# Antibody mutations against an outer membrane lipoprotein-sorting protein

The target, an outer membrane lipoprotein-sorting protein from a Syntrophomonadaceae bacterium: MEKITEYRYSLKSGFNVEGREEVISQVEGEKSQGKTHIKGEMVNTPVDIYYINRSIYNYDSASEKWLIIESDSSNAEELLISELNPLSNFRIRAPATVEKVGFEKINGTECLVAACETGVQSELLETFWKDFKYKFWIDYKKGWIRKAQVEAKNKESFETRLKIEVVFKDINKKIDIEAPELTKGKE

The starting Fv, numbered sequentially along its heavy (H:) and light (L:) chains: VH: EVQLVESGGGLVQPGGSLRLSCVASGFNSIFLIDNWVRQAPGKGLEWLSYITILYGAPYYADSVKGRFTISRDNAKNSMYLQMNSLRAEDTAVYYCVRRPLYPGLKIRGVDQDSWGQGTLVTVSS VL: DIVMTQSPLSLPVTPGEPASISCRSSQSLYYYGTNRLDWYLQKPGQSPQLLIYLASKRASGVPDRFSGSGSGTDFTLKISRVEAEDVGVYYCMQFRGGYTFGQGTRLEIK

Folding the sequences together gives this model.
């Protein structure tokens, strides 16, 4: 099984209310050498975030400055990192059963489609959502996930569904991630 | 630093509506949660509602669920509380609060637990 | 709903003496590796200010005489030597499920 060390992804999420779908987040992400860069829009808010050397750099478009975010607690920092990374929405609890749905091609690569219903290891998702249903498109020759989806029901308004989809790309291709220039927008 | 200023309080009859506004100065971040808290005269604090930028939905205390709606306008660095079907027991000083997603996070080396000065809402006939 | 119960509700203290305030929750506040309890002080005529977060950590600028302890359902705020500026109402607040304050403890100089 080939180890994944670097990758890019596109992530999109939205609400579905009685069949009407509304996209609420669309981001592009990359990870390499323990570094992360996420850029796009989350919940109608522009985001540009780096995680480098245990520091989080968040661009604030209102002040046009980079904010540096730190934590005094290792638990708080680890929780923030996991919830900030959109891929944390796919940190599932071990499912009792996994259904083989079939096979589909993703960009010319045949993938096994697996589905399960299980819990999530995400505080934000568990606070507001329930009944998580996952699908994974697995490149079974490489052992890589090429695409994943999750759907959940809102705890307060069961007609509202959250749907999150991620598509991976540039797996194990060289990616350079450098911290933003701090003198620009320093505060 | 973030500073918060509430407005929109006043006297209103039972059954009426009022819209509170809170304007933040300084920076904004997806790591900050916007909240409303109230304190009835001579009473303790009651957390009413919060909203995040991340994949969270608005939260409401049972005492106001269905009557109050929290919202934010990121372009104006502002949050709002729409209060409908007001009752005498809604009489209170209302605070807007901006705090980190997770306590202990520091932005620019300082804790971000910011409270406004409060705005008085009186519900009386 | 998680109920927060503070004791005592009124706490007259002689300056220079220690003070201790108890807070009990109806359910464990331990969640994702931490105890989800904060302490606030509301001084007369002021908005509340954070004193202690995650049960035991002091917020920036809070004097060393304030300390928090406890886990699960039982939590304590201690002031090692009460000073005149410590007068006000102390609230514990849980954020394990929603946000809920205790009733408050009024600290007064006697």
């Amino acid at each position: 099984m080939e180890k994944i060390t670097e990758y890019r992804y596109s992530l999109k999420s939205g609400f579905n209310v009685e069949g009407r779908e509304e996209v609420i987040s669309q981001v592009e992400g990359e990870k390499s050498q323990g570094k992360t860069h996420i850029k796009g829009e989350m919940v109608n808010t522009p985001v540009d975030i780096y995680y480098i050397n245990r520091s989080i750099y968040n661009y604030d478009s209102a002040s046009e400055k980079w904010l540096i975010i730190e934590s005094d607690s290792s638990n708080a920092e680890e929780l923030l990192i996991s919830e900030l990374n959109p891929l944390s929405n796919f940190r599932i609890r071990a499912p009792a059963t996994v259904e083989k749905v079939g096979f589909e091609k993703i960009n010319g690569t045949e993938c096994l489609v697996a589905a399960c219903e299980t819990g999530v290891q995400s505080e934000l998702l568990e606070t507001f959502w329930k009944d998580f249903k996952y699908k994974f498109w697995i490149d079974y020759k490489k052992g890589w996930i090429r695409k994943a989806q999750v759907e959940a029901k809102n705890k307060e308004s069961f007609e509202t569904r959250l749907k999150i989809e991620v598509v991976f790309k540039d797996i194990n291709k060289k990616i350079d991630i450098e911290a933003p220039e701090l003198t620009k927008g320093k505060e | 630093e973030v500073q918060l200023v509430e407005s929109g309080g006043g006297l209103v009859q039972p059954g009426g509506s009022l819209r509170l506004s809170c304007v933040a100065s300084g920076f904004n971040s997806i790591f900050l949660i916007d909240n409303w808290v109230r304190q009835a005269p001579g009473k303790g604090l009651e957390w009413l509602s919060y909203i995040t930028i991340l994949y969270g939905a608005p939260y409401y205390a049972d005492s106001v669920k269905g009557r109050f709606t929290i919202s934010r306008d990121n372009a104006k660095n502002s949050m709002y509380l729409q209060m409908n079907s007001l009752r005498a027991e809604d009489t209170a000083v209302y605070y807007c609060v901006r705090r980190p997603l997770y306590p202990g996070l520091k932005i620019r080396g300082v804790d971000q637990d910011s409270w406004g000065q409060g705005t008085l809402v009186t519900v009386s006939s | 709903d998680i109920v927060m119960t503070q004791s005592p509700l009124s706490l007259p203290v002689t300056p220079g003496e220690p003070a201790s305030i108890s807070c009990r929750s109806s359910q464990s506040l331990y969640y994702y590796g931490t105890n989800r309890l904060d302490w606030y002080l509301q001084k007369p005529g002021q908005s509340p200010q954070l004193l202690i977060y995650l049960a035991s950590k002091r917020a920036s600028g809070v004097p060393d005489r304030f300390s928090g302890s406890g886990s699960g359902t039982d939590f304590t705020l201690k002031i090692s030597r009460v000073e005149a500026e410590d007068v006000g109402v102390y609230y514990c607040m849980q954020f394990r499920g929603g946000y809920t304050f205790g009733q408050g403890t009024r600290l007064e100089i006697k």

All structures, and all verdicts on whether binding strengthens, weakens or holds, are computed rather than measured.

## What happens with leucine in place of H:Asp34 and valine in place of H:Ile107?

Predicted affinity decreases. In CDR-H3, isoleucine packs against the target's Leu67 and Ile69, while the shorter valine reaches only Ile69. Neighboring H:Lys106 also loses its salt bridge to target Asp72. Position 34 makes no steady contact either way, so its share is unclear.

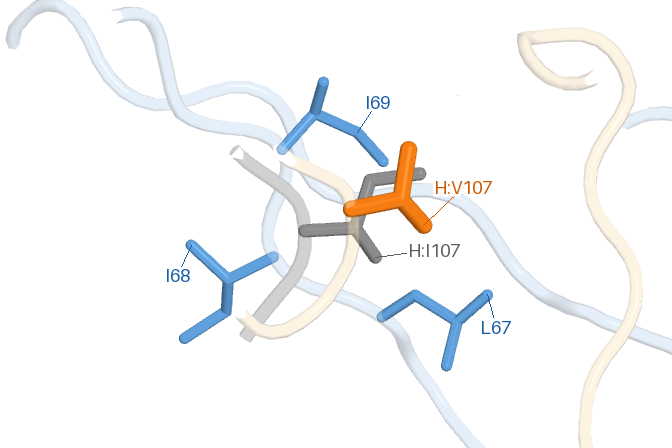
Valine in place of H:Ile107 near target Leu67, Ile68 and Ile69, with the old side chain gray, the new orange and the target blue. Each close-up shows one of several predicted models, with close polar atoms joined by dashes; the text goes by what most predictions agree on, which may be fewer bonds.

## What about proline in place of H:Asn28 and phenylalanine in place of H:Tyr55?

Predicted affinity is lower. Proline in CDR-H1 lacks an amide hydrogen, and a backbone hydrogen bond to target Asp60 gives way to simple packing. In CDR-H2, phenylalanine adds contact with target Ile164, but the backbone bond to Trp129 disappears. Either loss could matter.

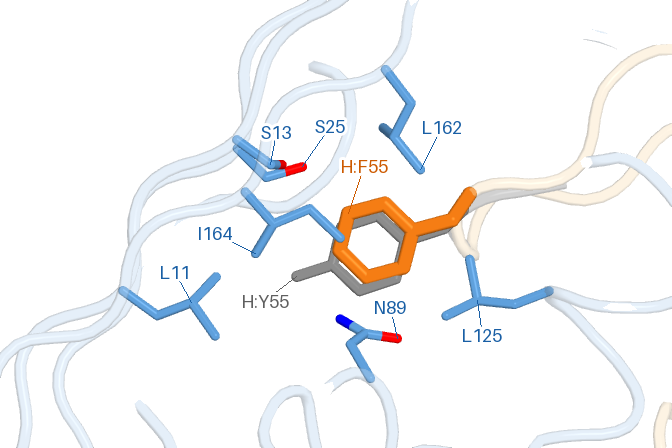
Phenylalanine in place of H:Tyr55 near target Ser13, Asn89 and Ile164.

## How do serine in place of L:Tyr32 and leucine in place of L:Gly33 fare?

These CDR-L1 mutations lower predicted affinity. Tyrosine lies against the target's Leu79, Gln121, Ser122 and Glu123 and hydrogen-bonds to Glu126, whereas serine only grazes Leu79 and is probably too small. Leucine packs against target Asn75 but loses glycine's backbone bond to it.

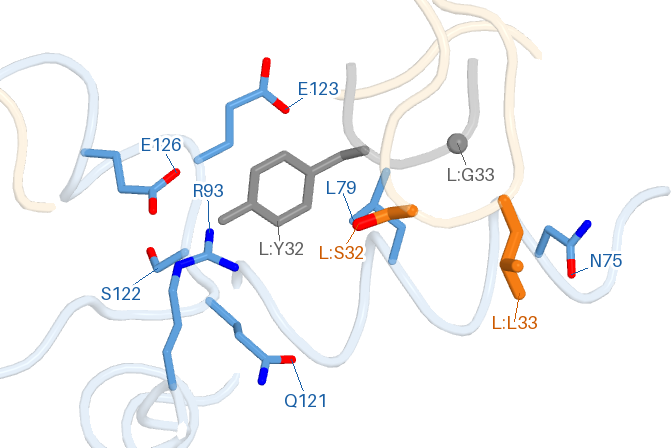
Serine in place of L:Tyr32 and leucine in place of L:Gly33 near target Asn75, Leu79 and Glu123.

## What follows from tryptophan in place of H:Ala57 and lysine in place of H:Arg108?

Predicted affinity increases, and this becomes the baseline. Alanine in CDR-H2 touches only target Phe128. Tryptophan also reaches Phe15, Trp129, Asn154 and Thr160, plausibly because its broad ring suits this aromatic patch. Lysine in CDR-H3 keeps the backbone bond to target Ile68 but gives up packing against Leu67.

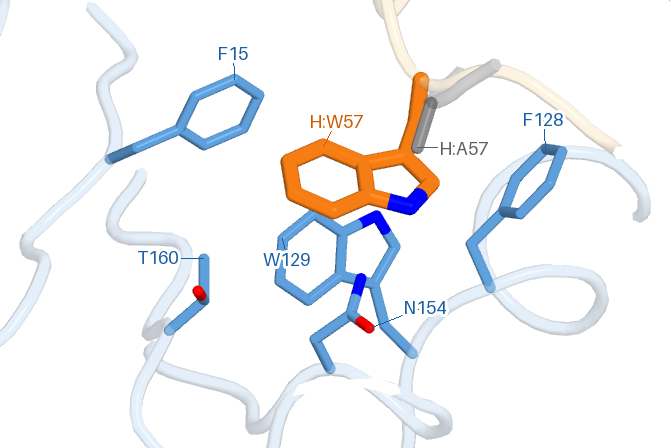
Tryptophan in place of H:Ala57 near target Phe15, Phe128 and Trp129.

## What comes of arginine in place of H:Tyr55 and lysine in place of H:Ile107?

Predicted affinity is far lower. Arginine retains tyrosine's contacts with target Asn89 and Leu124 but loses Leu125, and lysine still meets Ile69. These modest shifts hardly explain the drop, though placing positive charges against hydrophobic side chains may be costly.

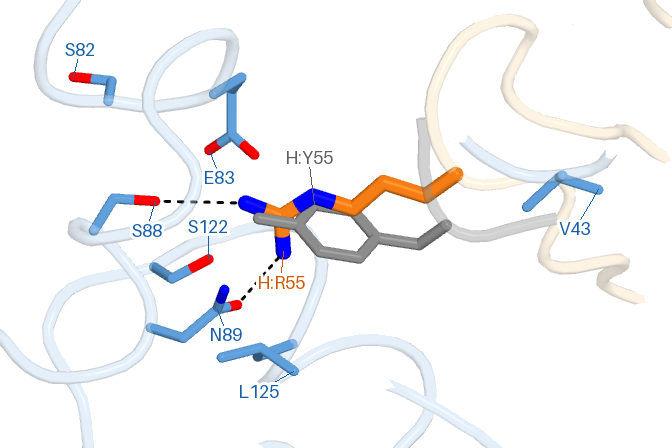
Arginine in place of H:Tyr55 near target Glu83, Asn89 and Leu125.

## How does the design respond to tryptophan in place of H:Phe31 and asparagine in place of H:Trp57?

Predicted affinity decreases sharply. Phenylalanine in CDR-H1 nestles among the target's Ile56, Asn58, Ile69, Leu80 and Leu84. The bulkier tryptophan gains Ile49 but loses Ile56, Ile69 and Leu80, suggesting a poorer fit. Meanwhile, small, polar asparagine only brushes the aromatic patch.

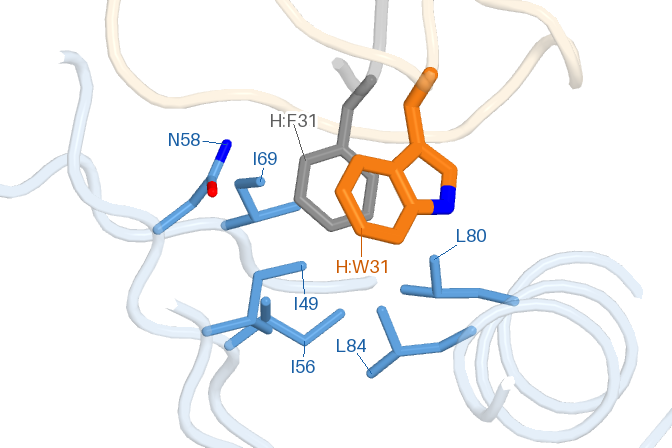
Tryptophan in place of H:Phe31 near target Ile49, Ile56, Ile69 and Leu80.

## What happens with lysine in place of H:Ile33 and lysine in place of H:Leu54?

Predicted affinity is higher, and both join the baseline. At position 54 in CDR-H2, packing against target Leu124 gives way to packing against Met42 and a hydrogen bond to Glu83's backbone. Lysine's long stem and charged tip seem suited to this mixed surface. Position 33 has no steady contact before or after, though it could act indirectly.

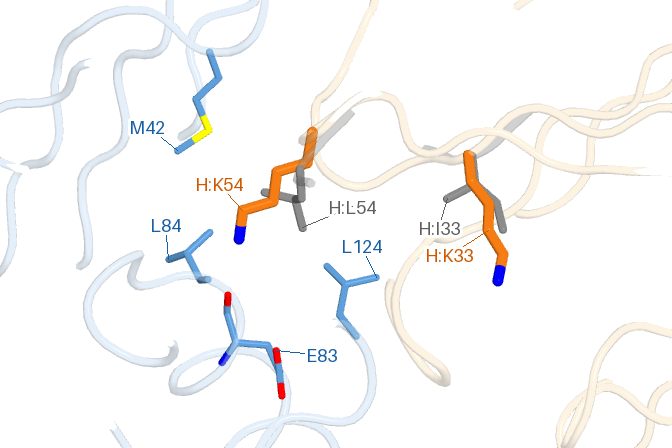
Lysine in place of H:Leu54 and of H:Ile33, with target Met42, Glu83 and Leu124.

## What about phenylalanine in place of H:Tyr50 and leucine in place of L:Arg36?

A large decrease in predicted affinity follows. In CDR-H2, position 50 loses its packing against target Phe128. In CDR-L1, uncharged leucine cannot keep arginine's salt bridge to target Glu123. L:Arg96 takes up that pairing, apparently without making up for the losses.

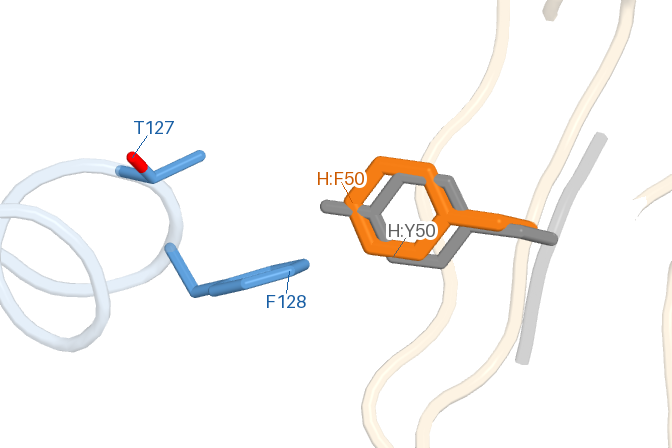
Phenylalanine in place of H:Tyr50 near target Thr127 and Phe128.

## How do tyrosine in place of H:Trp57 and lysine in place of L:Tyr31 fare?

Predicted affinity decreases. The new tyrosine keeps target Phe128 and Trp129, hydrogen-bonding to the latter, but trades Leu125 and Leu162 for Phe15 and Leu124. Lysine in CDR-L1 still packs against target Glu123 and adds a salt bridge. With new polar bonds at both sites, the contacts leave the decrease unexplained.

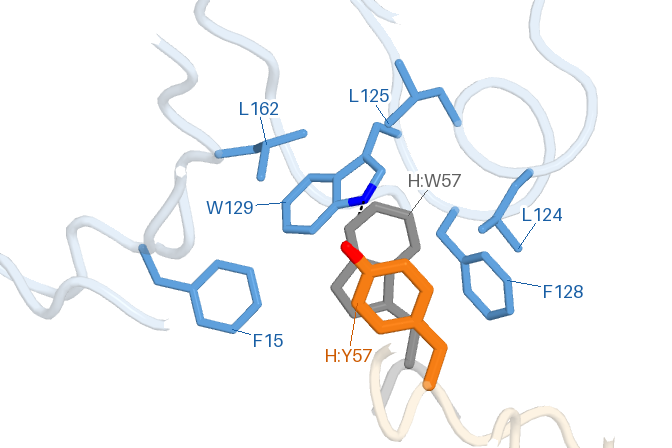
Tyrosine in place of H:Trp57 near target Phe15, Phe128 and Trp129.

## What follows from leucine in place of H:Trp57 and arginine in place of H:Lys108?

Predicted affinity is about the same, and the baseline stays. Leucine keeps target Phe128 but loses Leu125, Trp129 and Leu162. Arginine preserves the backbone bond to target Ile68 and adds a salt bridge to Glu70. The effects may cancel, or leucine may simply be hydrophobic enough.

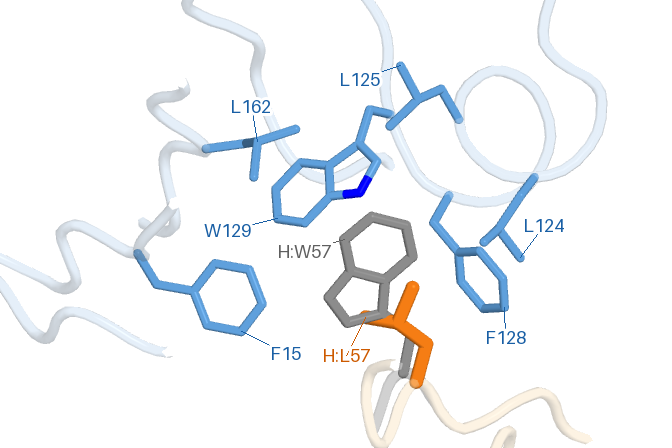
Leucine in place of H:Trp57 near target Leu125, Phe128 and Trp129.

## What comes of aspartate in place of H:Gly26 and arginine in place of H:Pro58?

Predicted affinity is lower. Glycine in CDR-H1 skims target Asp60 and Ala62, while aspartate finds no steady partner. Position 58 in CDR-H2 only grazes target Phe128 either way. These contacts explain little, though replacing glycine and proline may disturb loop shape.

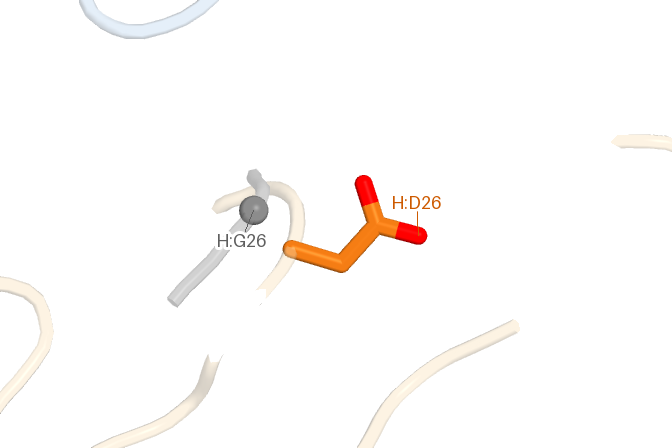
Aspartate in place of H:Gly26, with no target residue close enough to be drawn.

## How does the design respond to leucine in place of H:Lys54 and alanine in place of H:Trp57?

Restoring these starting residues lowers predicted affinity. Leucine packs against target Met42, Glu83 and Leu124 but cannot make lysine's hydrogen bond. Alanine touches only Phe128, and nearby H:Tyr59 loses target Thr127 and Phe128. This supports keeping lysine and tryptophan without separating their contributions.

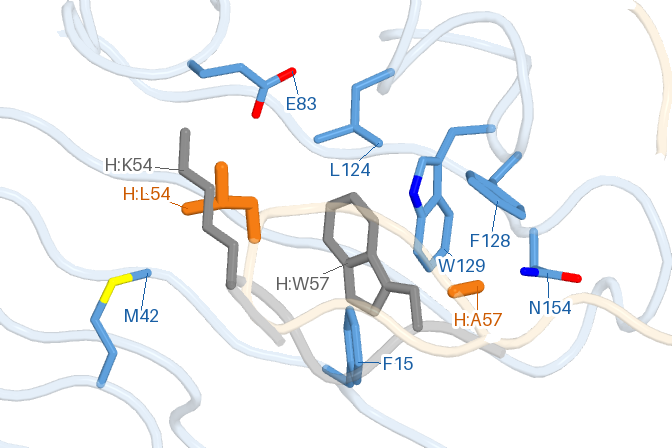
Leucine in place of H:Lys54 and alanine in place of H:Trp57 near target Met42, Glu83 and Phe128.

## What happens with tryptophan in place of H:Phe27 and phenylalanine in place of H:Tyr59?

Predicted affinity holds roughly steady, and neither is adopted. Position 27 in CDR-H1 still packs against target Asp60 and Leu67, and position 59 in CDR-H2 against Thr127 and Phe128. Both sites appear to tolerate another aromatic ring.

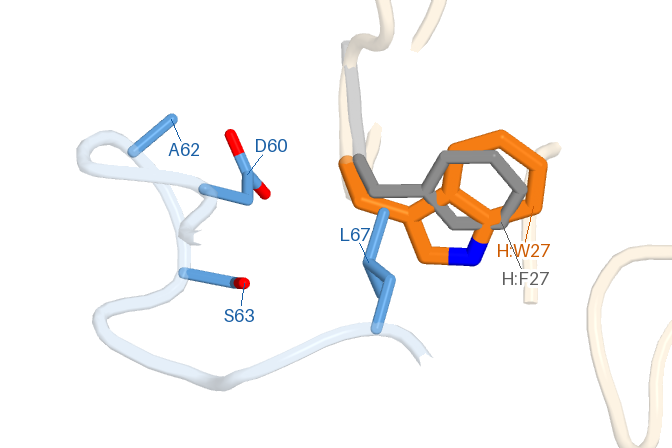
Tryptophan in place of H:Phe27 near target Asp60 and Leu67.

## What about asparagine in place of H:Gly56 and tryptophan in place of L:Tyr32?

Predicted affinity increases, and both enter the baseline. Asparagine in CDR-H2 packs against target Val43, which glycine scarcely reaches. Tryptophan gives up tyrosine's hydrogen bond to target Glu126 but extends its packing from Glu123 to Gln121 and Ser122. Added surface contact at either site may account for the gain.

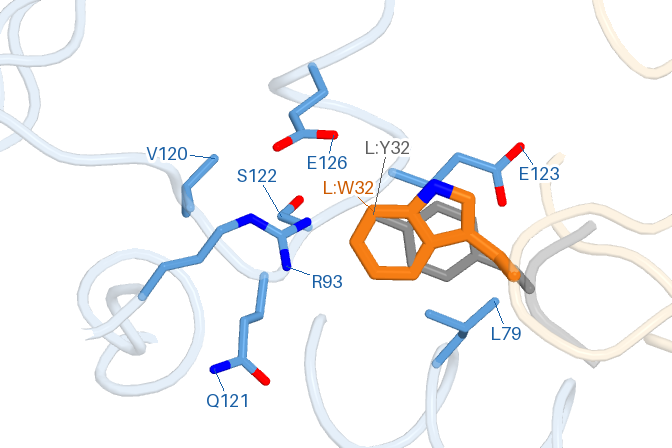
Tryptophan in place of L:Tyr32 near target Gln121, Ser122 and Glu123.

## How do leucine in place of H:Phe27 and tyrosine in place of H:Lys54 fare?

Predicted affinity is lower. Leucine keeps target Leu67 but loses Asp60. Tyrosine packs against target Met42 and Leu124 but cannot form the salt bridge that lysine makes with Glu83 in this baseline. As with leucine at position 54, the missing charge may matter.

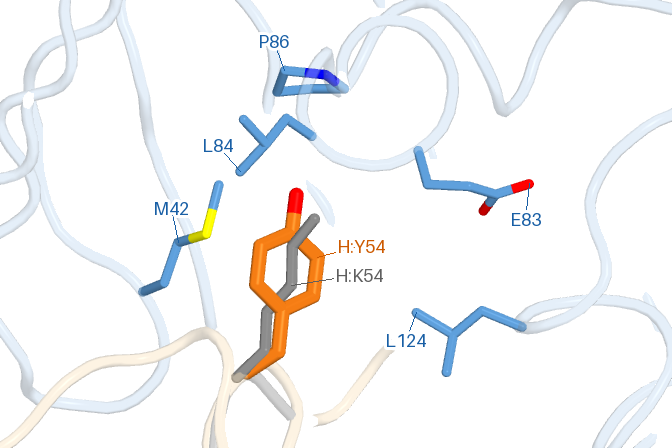
Tyrosine in place of H:Lys54 near target Met42, Glu83 and Leu124.

## Which design comes out best?

The last baseline does, carrying H:Lys33, H:Lys54, H:Asn56, H:Trp57, H:Lys108 and L:Trp32. Its modelled interface is confident, and its predicted affinity is far higher than the starting design's.

Its sequence: VH: EVQLVESGGGLVQPGGSLRLSCVASGFNSIFLKDNWVRQAPGKGLEWLSYITIKYNWPYYADSVKGRFTISRDNAKNSMYLQMNSLRAEDTAVYYCVRRPLYPGLKIKGVDQDSWGQGTLVTVSS VL: DIVMTQSPLSLPVTPGEPASISCRSSQSLYYWGTNRLDWYLQKPGQSPQLLIYLASKRASGVPDRFSGSGSGTDFTLKISRVEAEDVGVYYCMQFRGGYTFGQGTRLEIK

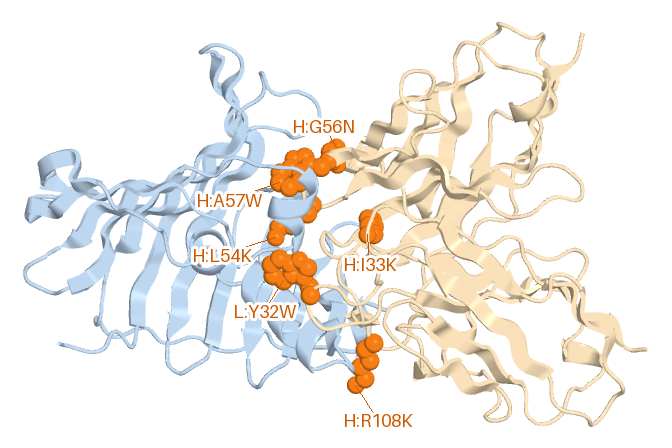
The final complex, with the target pale blue, the binder pale orange and side chains that differ from the start as orange spheres.

## What does this target want from a binder?

Although mutations came in pairs, which blurs individual credit, the predictions favor covering the target's hydrophobic patches. Tryptophan suits H:57, against Phe15, Leu125, Phe128, Trp129 and Leu162, though leucine is tolerated alongside H:Arg108. Phenylalanine at H:31 and isoleucine at H:107 cover the patch around target Ile69. Aromatic rings suit H:27, H:59 and L:32, and tyrosine is worth keeping at H:50 and H:55.

They also favor positive charges that have acidic partners: H:Lys54 with target Glu83, H:Lys106 with Asp72 and L:Arg36 with Glu123. Backbone bonds from H:28 to target Asp60, H:106 to Glu70 and H:108 to Ile68 persist in the best design.

The predictions argue against charges facing hydrophobic surface at H:55 and H:107, extra bulk at H:31, small side chains at H:57 and L:32, and removing the charge at H:54 or L:36.